# Mutating a nanobody against ribosomal protein uS15

The starting design is a 119-residue nanobody modelled against a mostly helical surface of small ribosomal subunit protein uS15 from Escherichia coli.

Target sequence: MSLSTEATAKIVSEFGRDANDTGSTEVQVALLTAQINHLQGHFAEHKKDHHSRRGLLRMVSQRRKLLDYLKRKDVARYTQLIERLGLRR

Starting nanobody: EVQLVESGGGLVQPGRSLTLSCAASGFTSRFANDGWYRQAPGKQRELVAAIDFGGTYYADSVKGRFTISRDNAKNSIYLQMNSLRPEDTALYYCARYQVGLDGGQDSYWGQGTQVTVSS

Structure prediction before any mutation:
Amino acid sequence: MSLSTEATAKIVSEFGRDANDTGSTEVQVALLTAQINHLQGHFAEHKKDHHSRRGLLRMVSQRRKLLDYLKRKDVARYTQLIERLGLRR
Amino acid sequence: EVQLVESGGGLVQPGRSLTLSCAASGFTSRFANDGWYRQAPGKQRELVAAIDFGGTYYADSVKGRFTISRDNAKNSIYLQMNSLRPEDTALYYCARYQVGLDGGQDSYWGQGTQVTVSS
Repeated sequence: MSLSTEATAKIVSEFGRDANDTGSTEVQVALLTAQINHLQGHFAEHKKDHHSRRGLLRMVSQRRKLLDYLKRKDVARYTQLIERLGLRR
Repeated sequence: EVQLVESGGGLVQPGRSLTLSCAASGFTSRFANDGWYRQAPGKQRELVAAIDFGGTYYADSVKGRFTISRDNAKNSIYLQMNSLRPEDTALYYCARYQVGLDGGQDSYWGQGTQVTVSS
């Protein structure tokens, strides 16, 4: 369910404000997005894994809370982030 | 609009290799789960290989023989198929998934490319 150390470092580098920015909202949302999509691939293979499904729903909820926070704080950053992640609705 | 177009299928002898390509158009997302699926006549479609930001996955029947990769700059997904066997004969589809803001799955499929492995 978790990303590798290498995948995590790539996300921090790409979405952080600098190489050490591990806690920014953008980094957290990007990490959740990668984890969510990775877990969804698991569901396509293992339809009966209800424990993983609960984890997926929890991560989607967490991501939405972070995105709602970012939208209230800085709409421009929010808009750029959802576009970069392919999450537009 | 996301569109996926597969190519590279054909008739090959057992033991030979093929490379399948999937050109995606529309938008690019490194975070999507991209995969190759196959369906043989009379059988259910099955996942062959998948790639996302977290890594790759392979069905047990193809591990060590098939390699999935993607080129995000070209928005293209590839399947290198080595040591092909008659049981690999199928229609191969590429697919792209991601989980949207509300938790719903957005999925896109190509039309498929035929791979036939026969003497």

Numbering runs sequentially along each chain rather than following an antibody scheme. All structures and binding changes here come from computation, not laboratory measurement.

In the binder's CDR1 loop, Phe31 nestles among target residues including Ile11, Phe15 and Leu85, while Arg30 forms a salt bridge with target Glu14. CDR2 reaches the target's first helix, His38 and Glu45. CDR3 meets target Ile36, Asn37, Gln40 and Arg63, along with the loop at Gly86 and Leu87.

## 1. Y57W

Q: Tyr57 in CDR2 rests against target Glu45 and hydrogen-bonds to it. Would you expect Y57W to help the binder engage the target?

A: No, predicted engagement seems unaffected. Tryptophan keeps both interactions, probably because it too is an aromatic hydrogen-bond donor. The starting design remains the current lead.

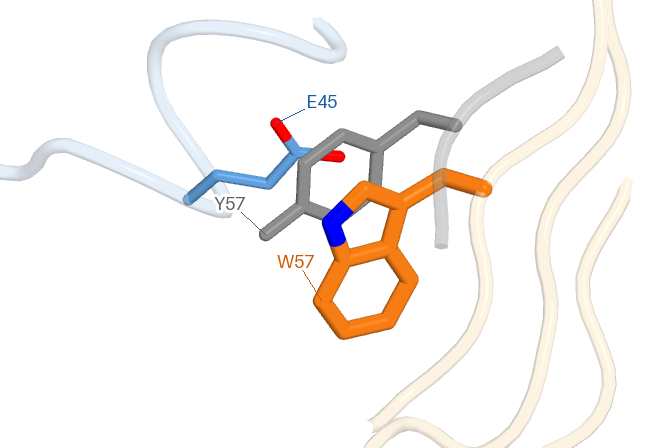
Y57W beside target Glu45, with the old side chain gray, the new one orange and the target blue. Only one of the repeated predictions is pictured each time, with dashes for its possible hydrogen bonds; the text counts only contacts that most of the models share.

## 2. Q105P

Q: Gln105 in CDR3 lies against target Gln40 and hydrogen-bonds to it. Is Q105P affinity-enhancing, affinity-reducing or affinity-neutral?

A: Affinity-enhancing, by prediction, and this mutant becomes the current lead. Proline gives up the hydrogen bond and only grazes Gln40, while binder Arg30 now sits near the like-charged target Lys10. These contacts do not explain the gain; proline may stiffen CDR3 in a useful shape.

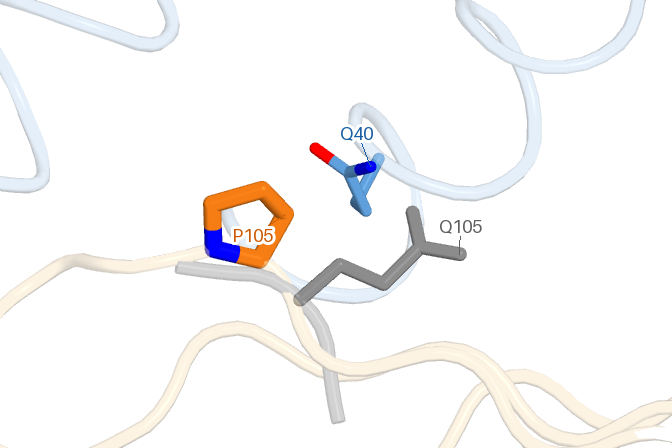
Q105P beside target Gln40.

## 3. V99L

Q: Val99 in CDR3 fits against target Ile36 and Gln40, and its backbone hydrogen-bonds to Asn37 and Arg63. Would the binder bind better or worse after V99L?

A: Worse, the prediction says, so valine stays. Leucine contacts target Ile36 and Val60 but loses both backbone bonds. Binder Leu101 gains target Arg89, while binder Phe53 leaves Ala34. The longer side chain probably displaces the backbone from its partners.

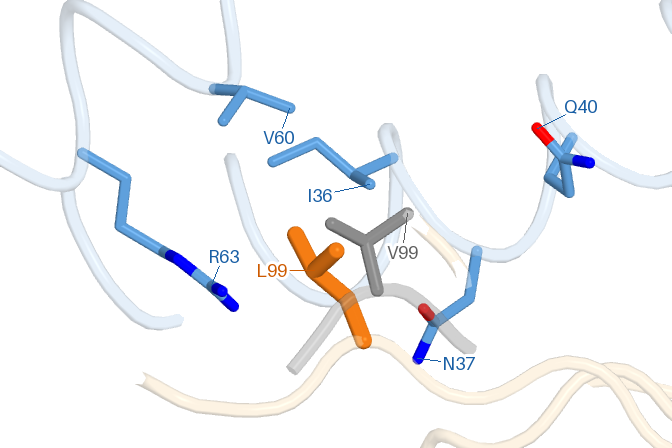
V99L among target Ile36, Asn37, Gln40, Val60 and Arg63.

## 4. G103M

Q: Gly103 in CDR3 just brushes target Val60. Does the G103M mutant bind less or more avidly than the current lead?

A: About equally avidly, as modelled, and the lead is unchanged. Methionine finds no lasting contact, although binder Gln98 gains a hydrogen bond to the backbone of target Gly86. The added side chain seems to have nothing to grip.

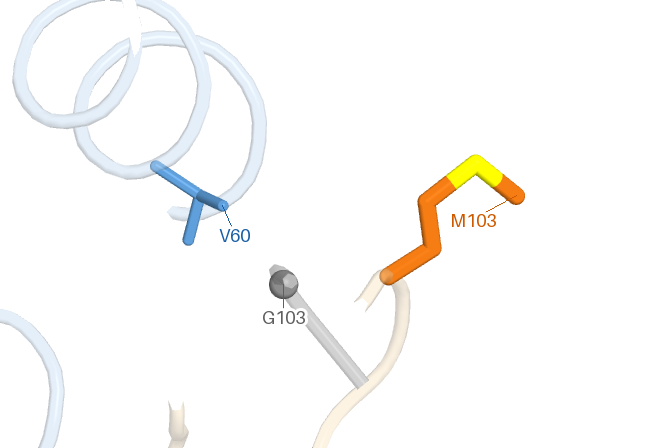
G103M near target Val60.

## 5. N33T

Q: Asn33 in CDR1 lightly touches target Asn37, His38 and Gly41. Is the N33T mutant a weaker or stronger partner for the target?

A: Weaker, it appears from the prediction, so asparagine stays. Threonine sits against Asn37 and His38 and hydrogen-bonds to the target backbone there, so the contacts do not explain the loss. Its branched side chain may suit the binder's local shape less well.

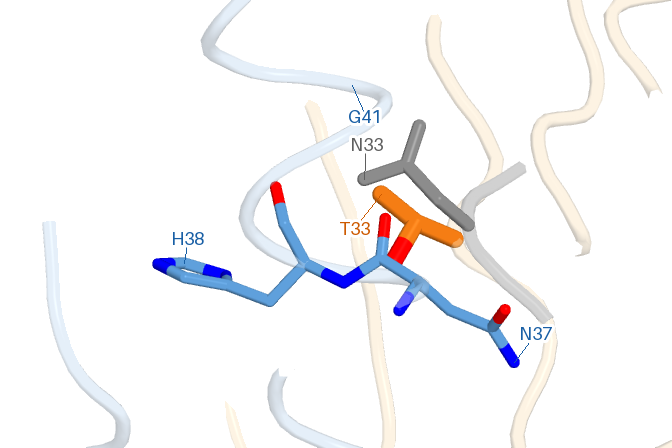
N33T beside target Asn37, His38 and Gly41.

## 6. F53L

Q: Phe53 in CDR2 covers target Ala7, Lys10, Ile11 and Ala34. Does F53L make a worse binder than the current lead?

A: No, it is predicted to bind about the same, and the lead keeps phenylalanine. Leucine only skims target Leu3, Ala7, Ile11 and Ala34. This largely nonpolar patch apparently does not require close contact with a ring.

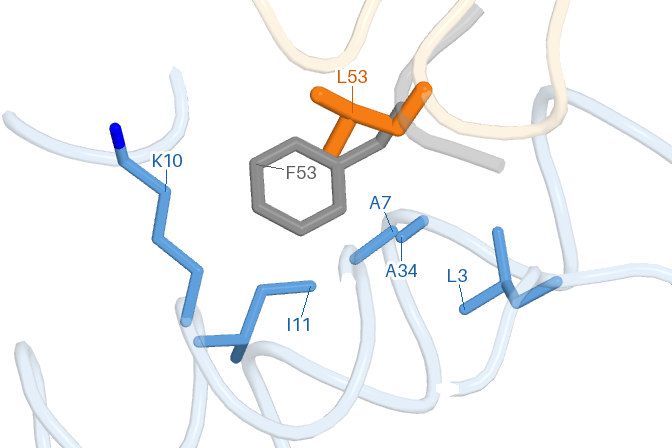
F53L among target Leu3, Ala7, Lys10, Ile11 and Ala34.

## 7. Y57N

Q: In the current lead, Tyr57 leans on target His38 and hydrogen-bonds to it. Would you expect Y57N to help engagement?

A: No, computed engagement is about the same, and tyrosine stays. Asparagine makes no steady target contact. Together with Y57W, this suggests that the position contributes little.

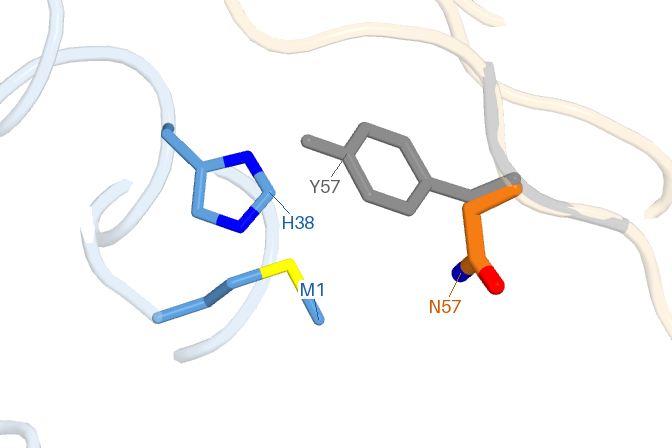
Y57N with target Met1 and His38.

## 8. F53W

Q: Binder Phe53 lies across target Ala7, Lys10, Ile11 and Ala34. How would you categorise F53W: affinity-enhancing, affinity-reducing or affinity-neutral?

A: Affinity-reducing, as computed, so it is dropped. Tryptophan trades target Lys10 for Leu3. Elsewhere the binder gains contact with target Gly86 and hydrogen bonds to Asn37 and Gln40, but its Leu47 and Tyr97 lose target Glu45 and Ala44, respectively. Since leucine is tolerated, the extra bulk may be shifting the whole binder.

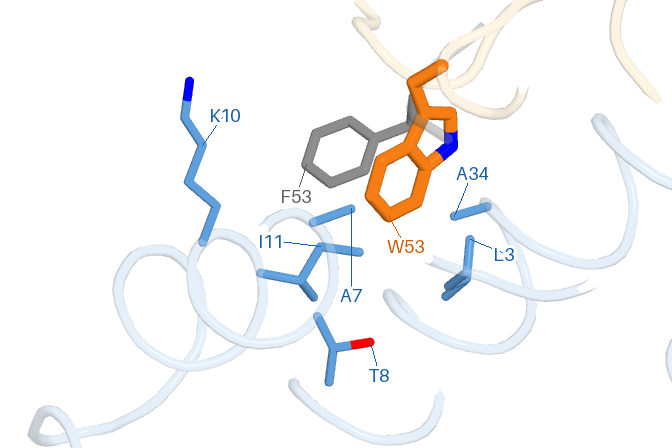
F53W among target Leu3, Ala7, Lys10, Ile11 and Ala34.

## 9. L101K

Q: Leu101 in CDR3 nestles against target Ile82 and Leu87, with a backbone hydrogen bond to Arg64. Would binding be better or worse after L101K?

A: Far worse, by prediction, and leucine stays. The mutant cannot be placed reliably on the target, so its contacts are unknown. Lysine probably suffers from bringing a positive charge to a hydrophobic patch bordered by arginines.

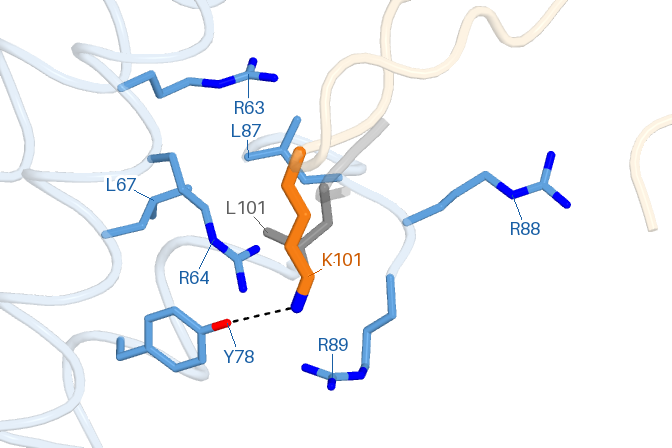
L101K with target Arg63, Arg64, Leu67, Tyr78, Leu87, Arg88 and Arg89.

## 10. P105D

Q: Binder Pro105 makes only glancing contact with target Gln40. Does the P105D mutant bind less or more avidly than the current lead?

A: Less avidly, as modelled, so proline stays. Aspartate hydrogen-bonds to Gln40, and binder Gln98 to the backbone of target Gly86. Both glutamine and aspartate bond to Gln40 yet trail proline, suggesting that loop shape matters more here.

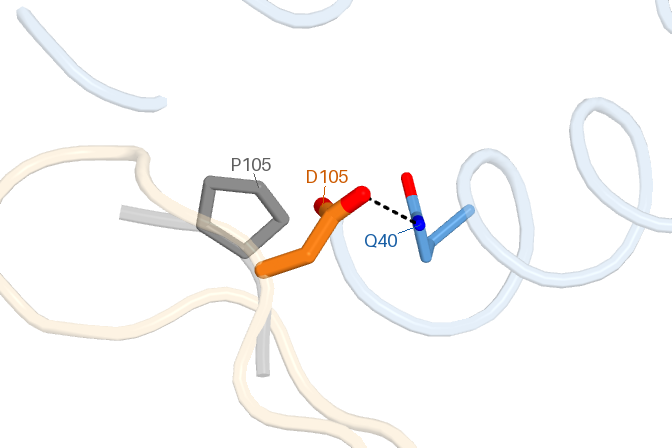
P105D beside target Gln40.

## 11. Y97H

Q: Tyr97 in CDR3 rests on target Gln40, Gly41 and Ala44. Is the Y97H mutant a weaker or stronger partner?

A: Stronger, the prediction indicates, and it becomes the current lead. Histidine keeps Gln40 and Gly41, while the binder's framework Tyr37 takes up Ala44. Binder Ser107 gains a hydrogen bond to Gln40, and binder Asn33 replaces Asp52 in lying against target His38. The smaller ring may let its neighbours settle closer to the helix.

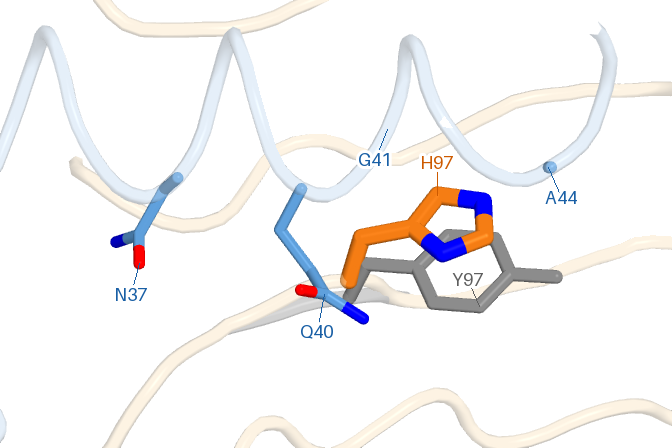
Y97H beside target Asn37, Gln40, Gly41 and Ala44.

## 12. F27W and R30I

Q: In CDR1, Phe27 contacts target Gly86 and Arg88, while Arg30 forms a salt bridge with target Glu14 near Lys10. Do F27W and R30I together make a worse binder than the current lead?

A: Yes, it is predicted to bind far worse, and neither is kept. Tryptophan retains only Gly86, and isoleucine scarcely reaches Glu14. Binder Asn33, Tyr37 and His97 also lose contacts. Losing the salt bridge is a plausible cause, but the two mutations' effects cannot be separated.

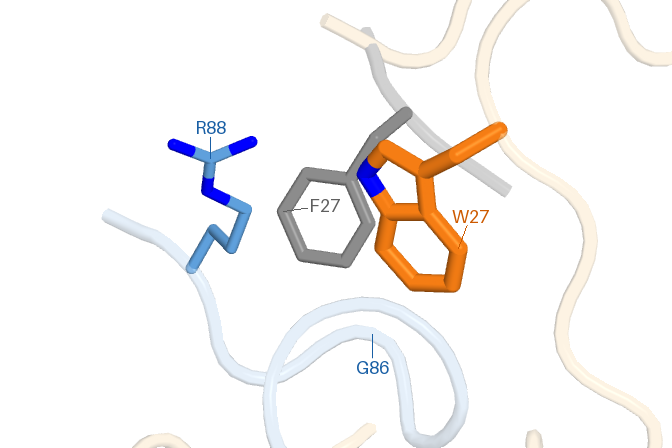
F27W beside target Gly86 and Arg88.

## 13. H97W

Q: Binder His97 sits against target Gln40 and Gly41. Would you expect H97W to help engagement?

A: No, it is expected to hinder engagement, so histidine stays. Tryptophan only brushes Gln40, contacts around target Asn37 and His38 rearrange, and binder Tyr37 and Leu47 lose target Ala44 and Glu45. Histidine beats both tyrosine and tryptophan, which suggests limited room.

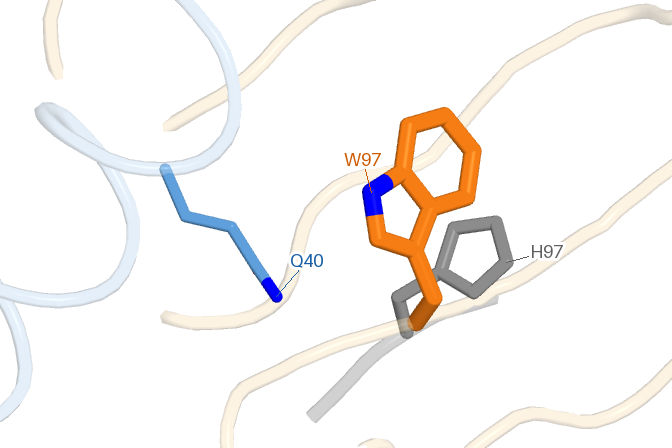
H97W beside target Gln40, with the old binder laid onto the new pose.

## 14. F27H and S29Y

Q: Binder Phe27 lies against target Gly86 and Arg88, and Ser29 hydrogen-bonds to the backbone of target Leu85. Is F27H with S29Y affinity-enhancing, affinity-reducing or affinity-neutral?

A: Affinity-reducing, by prediction, so the lead stands. Histidine merely grazes Arg88, tyrosine trades the hydrogen bond for contact with Gly86, and binder Val99 loses target Val60. Either mutation could be loosening CDR1's fit against this target loop.

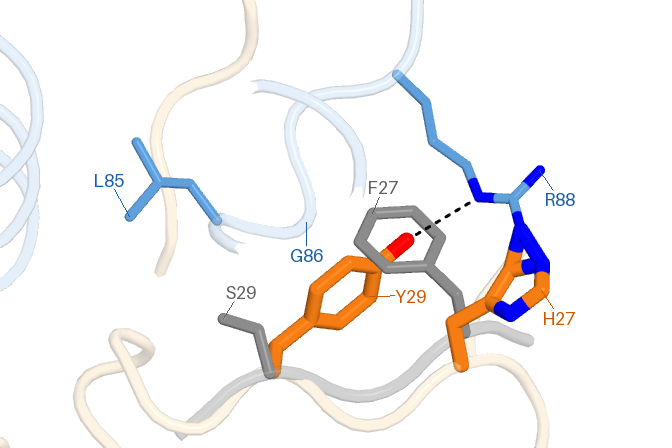
F27H and S29Y beside target Leu85, Gly86 and Arg88.

## 15. G54A

Q: Gly54 in CDR2 skims target Leu3 and Ala7. Would the binder bind better or worse after G54A?

A: Worse, as computed, and glycine stays. Alanine lightly touches target Leu3 and His38. Binder Asp52 replaces Asn33 against His38, and framework Trp109 loses target Ala44. The loop may need a backbone turn that glycine adopts more easily.

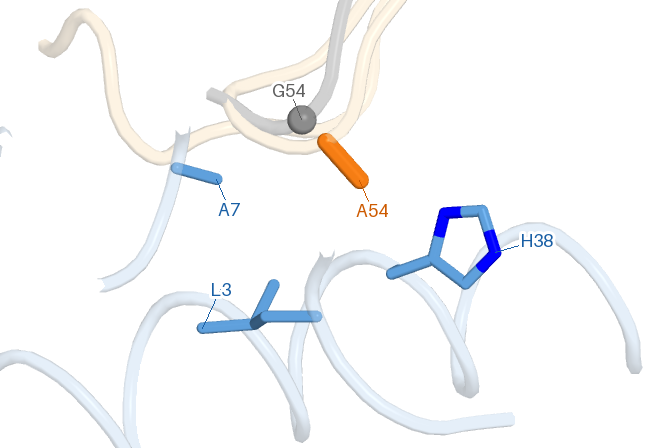
G54A near target Leu3, Ala7 and His38.

## 16. Y57D and Q98F

Q: Binder Tyr57 rests on target His38, while Gln98 in CDR3 just reaches target Asn37 and Gln40. Does a mutant with Y57D and Q98F bind less or more avidly than the current lead?

A: More avidly, by prediction, and both mutations are kept. Aspartate has no lasting target contact, while phenylalanine lies against target Asn37, Gly86 and Leu87. Binder Val99 loses target Val60. The added nonpolar contact may help, given how tolerant position 57 appears, but neither mutation is tested alone.

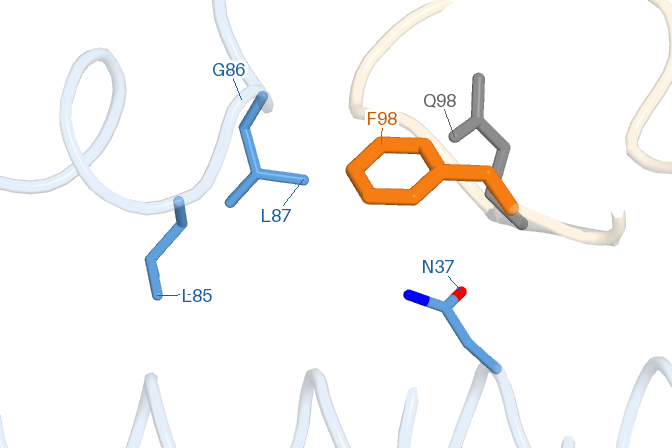
Q98F among target Asn37, Leu85, Gly86 and Leu87.

## What this target wants

The best design carries Y57D, Y97H, Q98F and Q105P. Its interface is confidently modelled, and it is predicted to bind far better than the start.

Final sequence: EVQLVESGGGLVQPGRSLTLSCAASGFTSRFANDGWYRQAPGKQRELVAAIDFGGTDYADSVKGRFTISRDNAKNSIYLQMNSLRPEDTALYYCARHFVGLDGGPDSYWGQGTQVTVSS

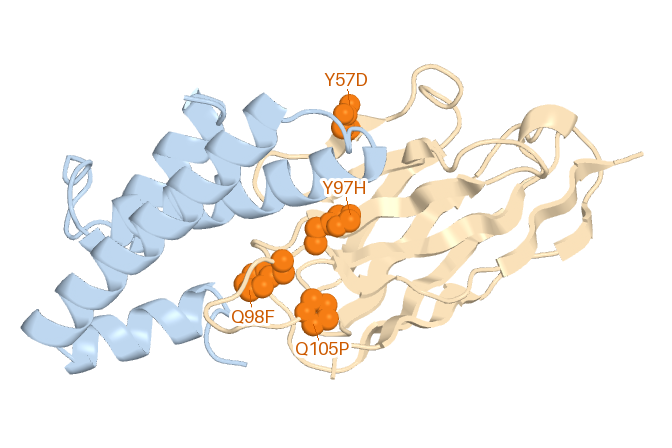
The final complex, with the target pale blue, the binder pale orange and side chains that differ from the start as orange spheres.

In CDR3, the predictions favor a compact histidine at 97 against target Gln40 and Gly41, and valine at 99, whose backbone bonds to target Asn37 and Arg63. They favor hydrophobic side chains beside target Leu87, namely Leu101 and possibly Phe98, and proline over the hydrogen-bonding alternatives tried at 105.

In CDR1, the favored designs retain Asn33, along with Phe27, the hydrogen-bonding Ser29 and the salt-bridging Arg30, though these last three are tested only in pairs. Phe31 covers a hydrophobic patch but is never varied. CDR2 does best with phenylalanine or leucine at 53 and glycine at 54, while position 57 is permissive. Framework Tyr37, Leu47 and Trp109 complete the interface around target Ala44 and Glu45.

The predictions argue against tryptophan at binder positions 53 and 97, leucine at 99, threonine at 33, alanine at 54 and, especially, lysine at 101. Overall fit appears to count for more than an added hydrogen bond.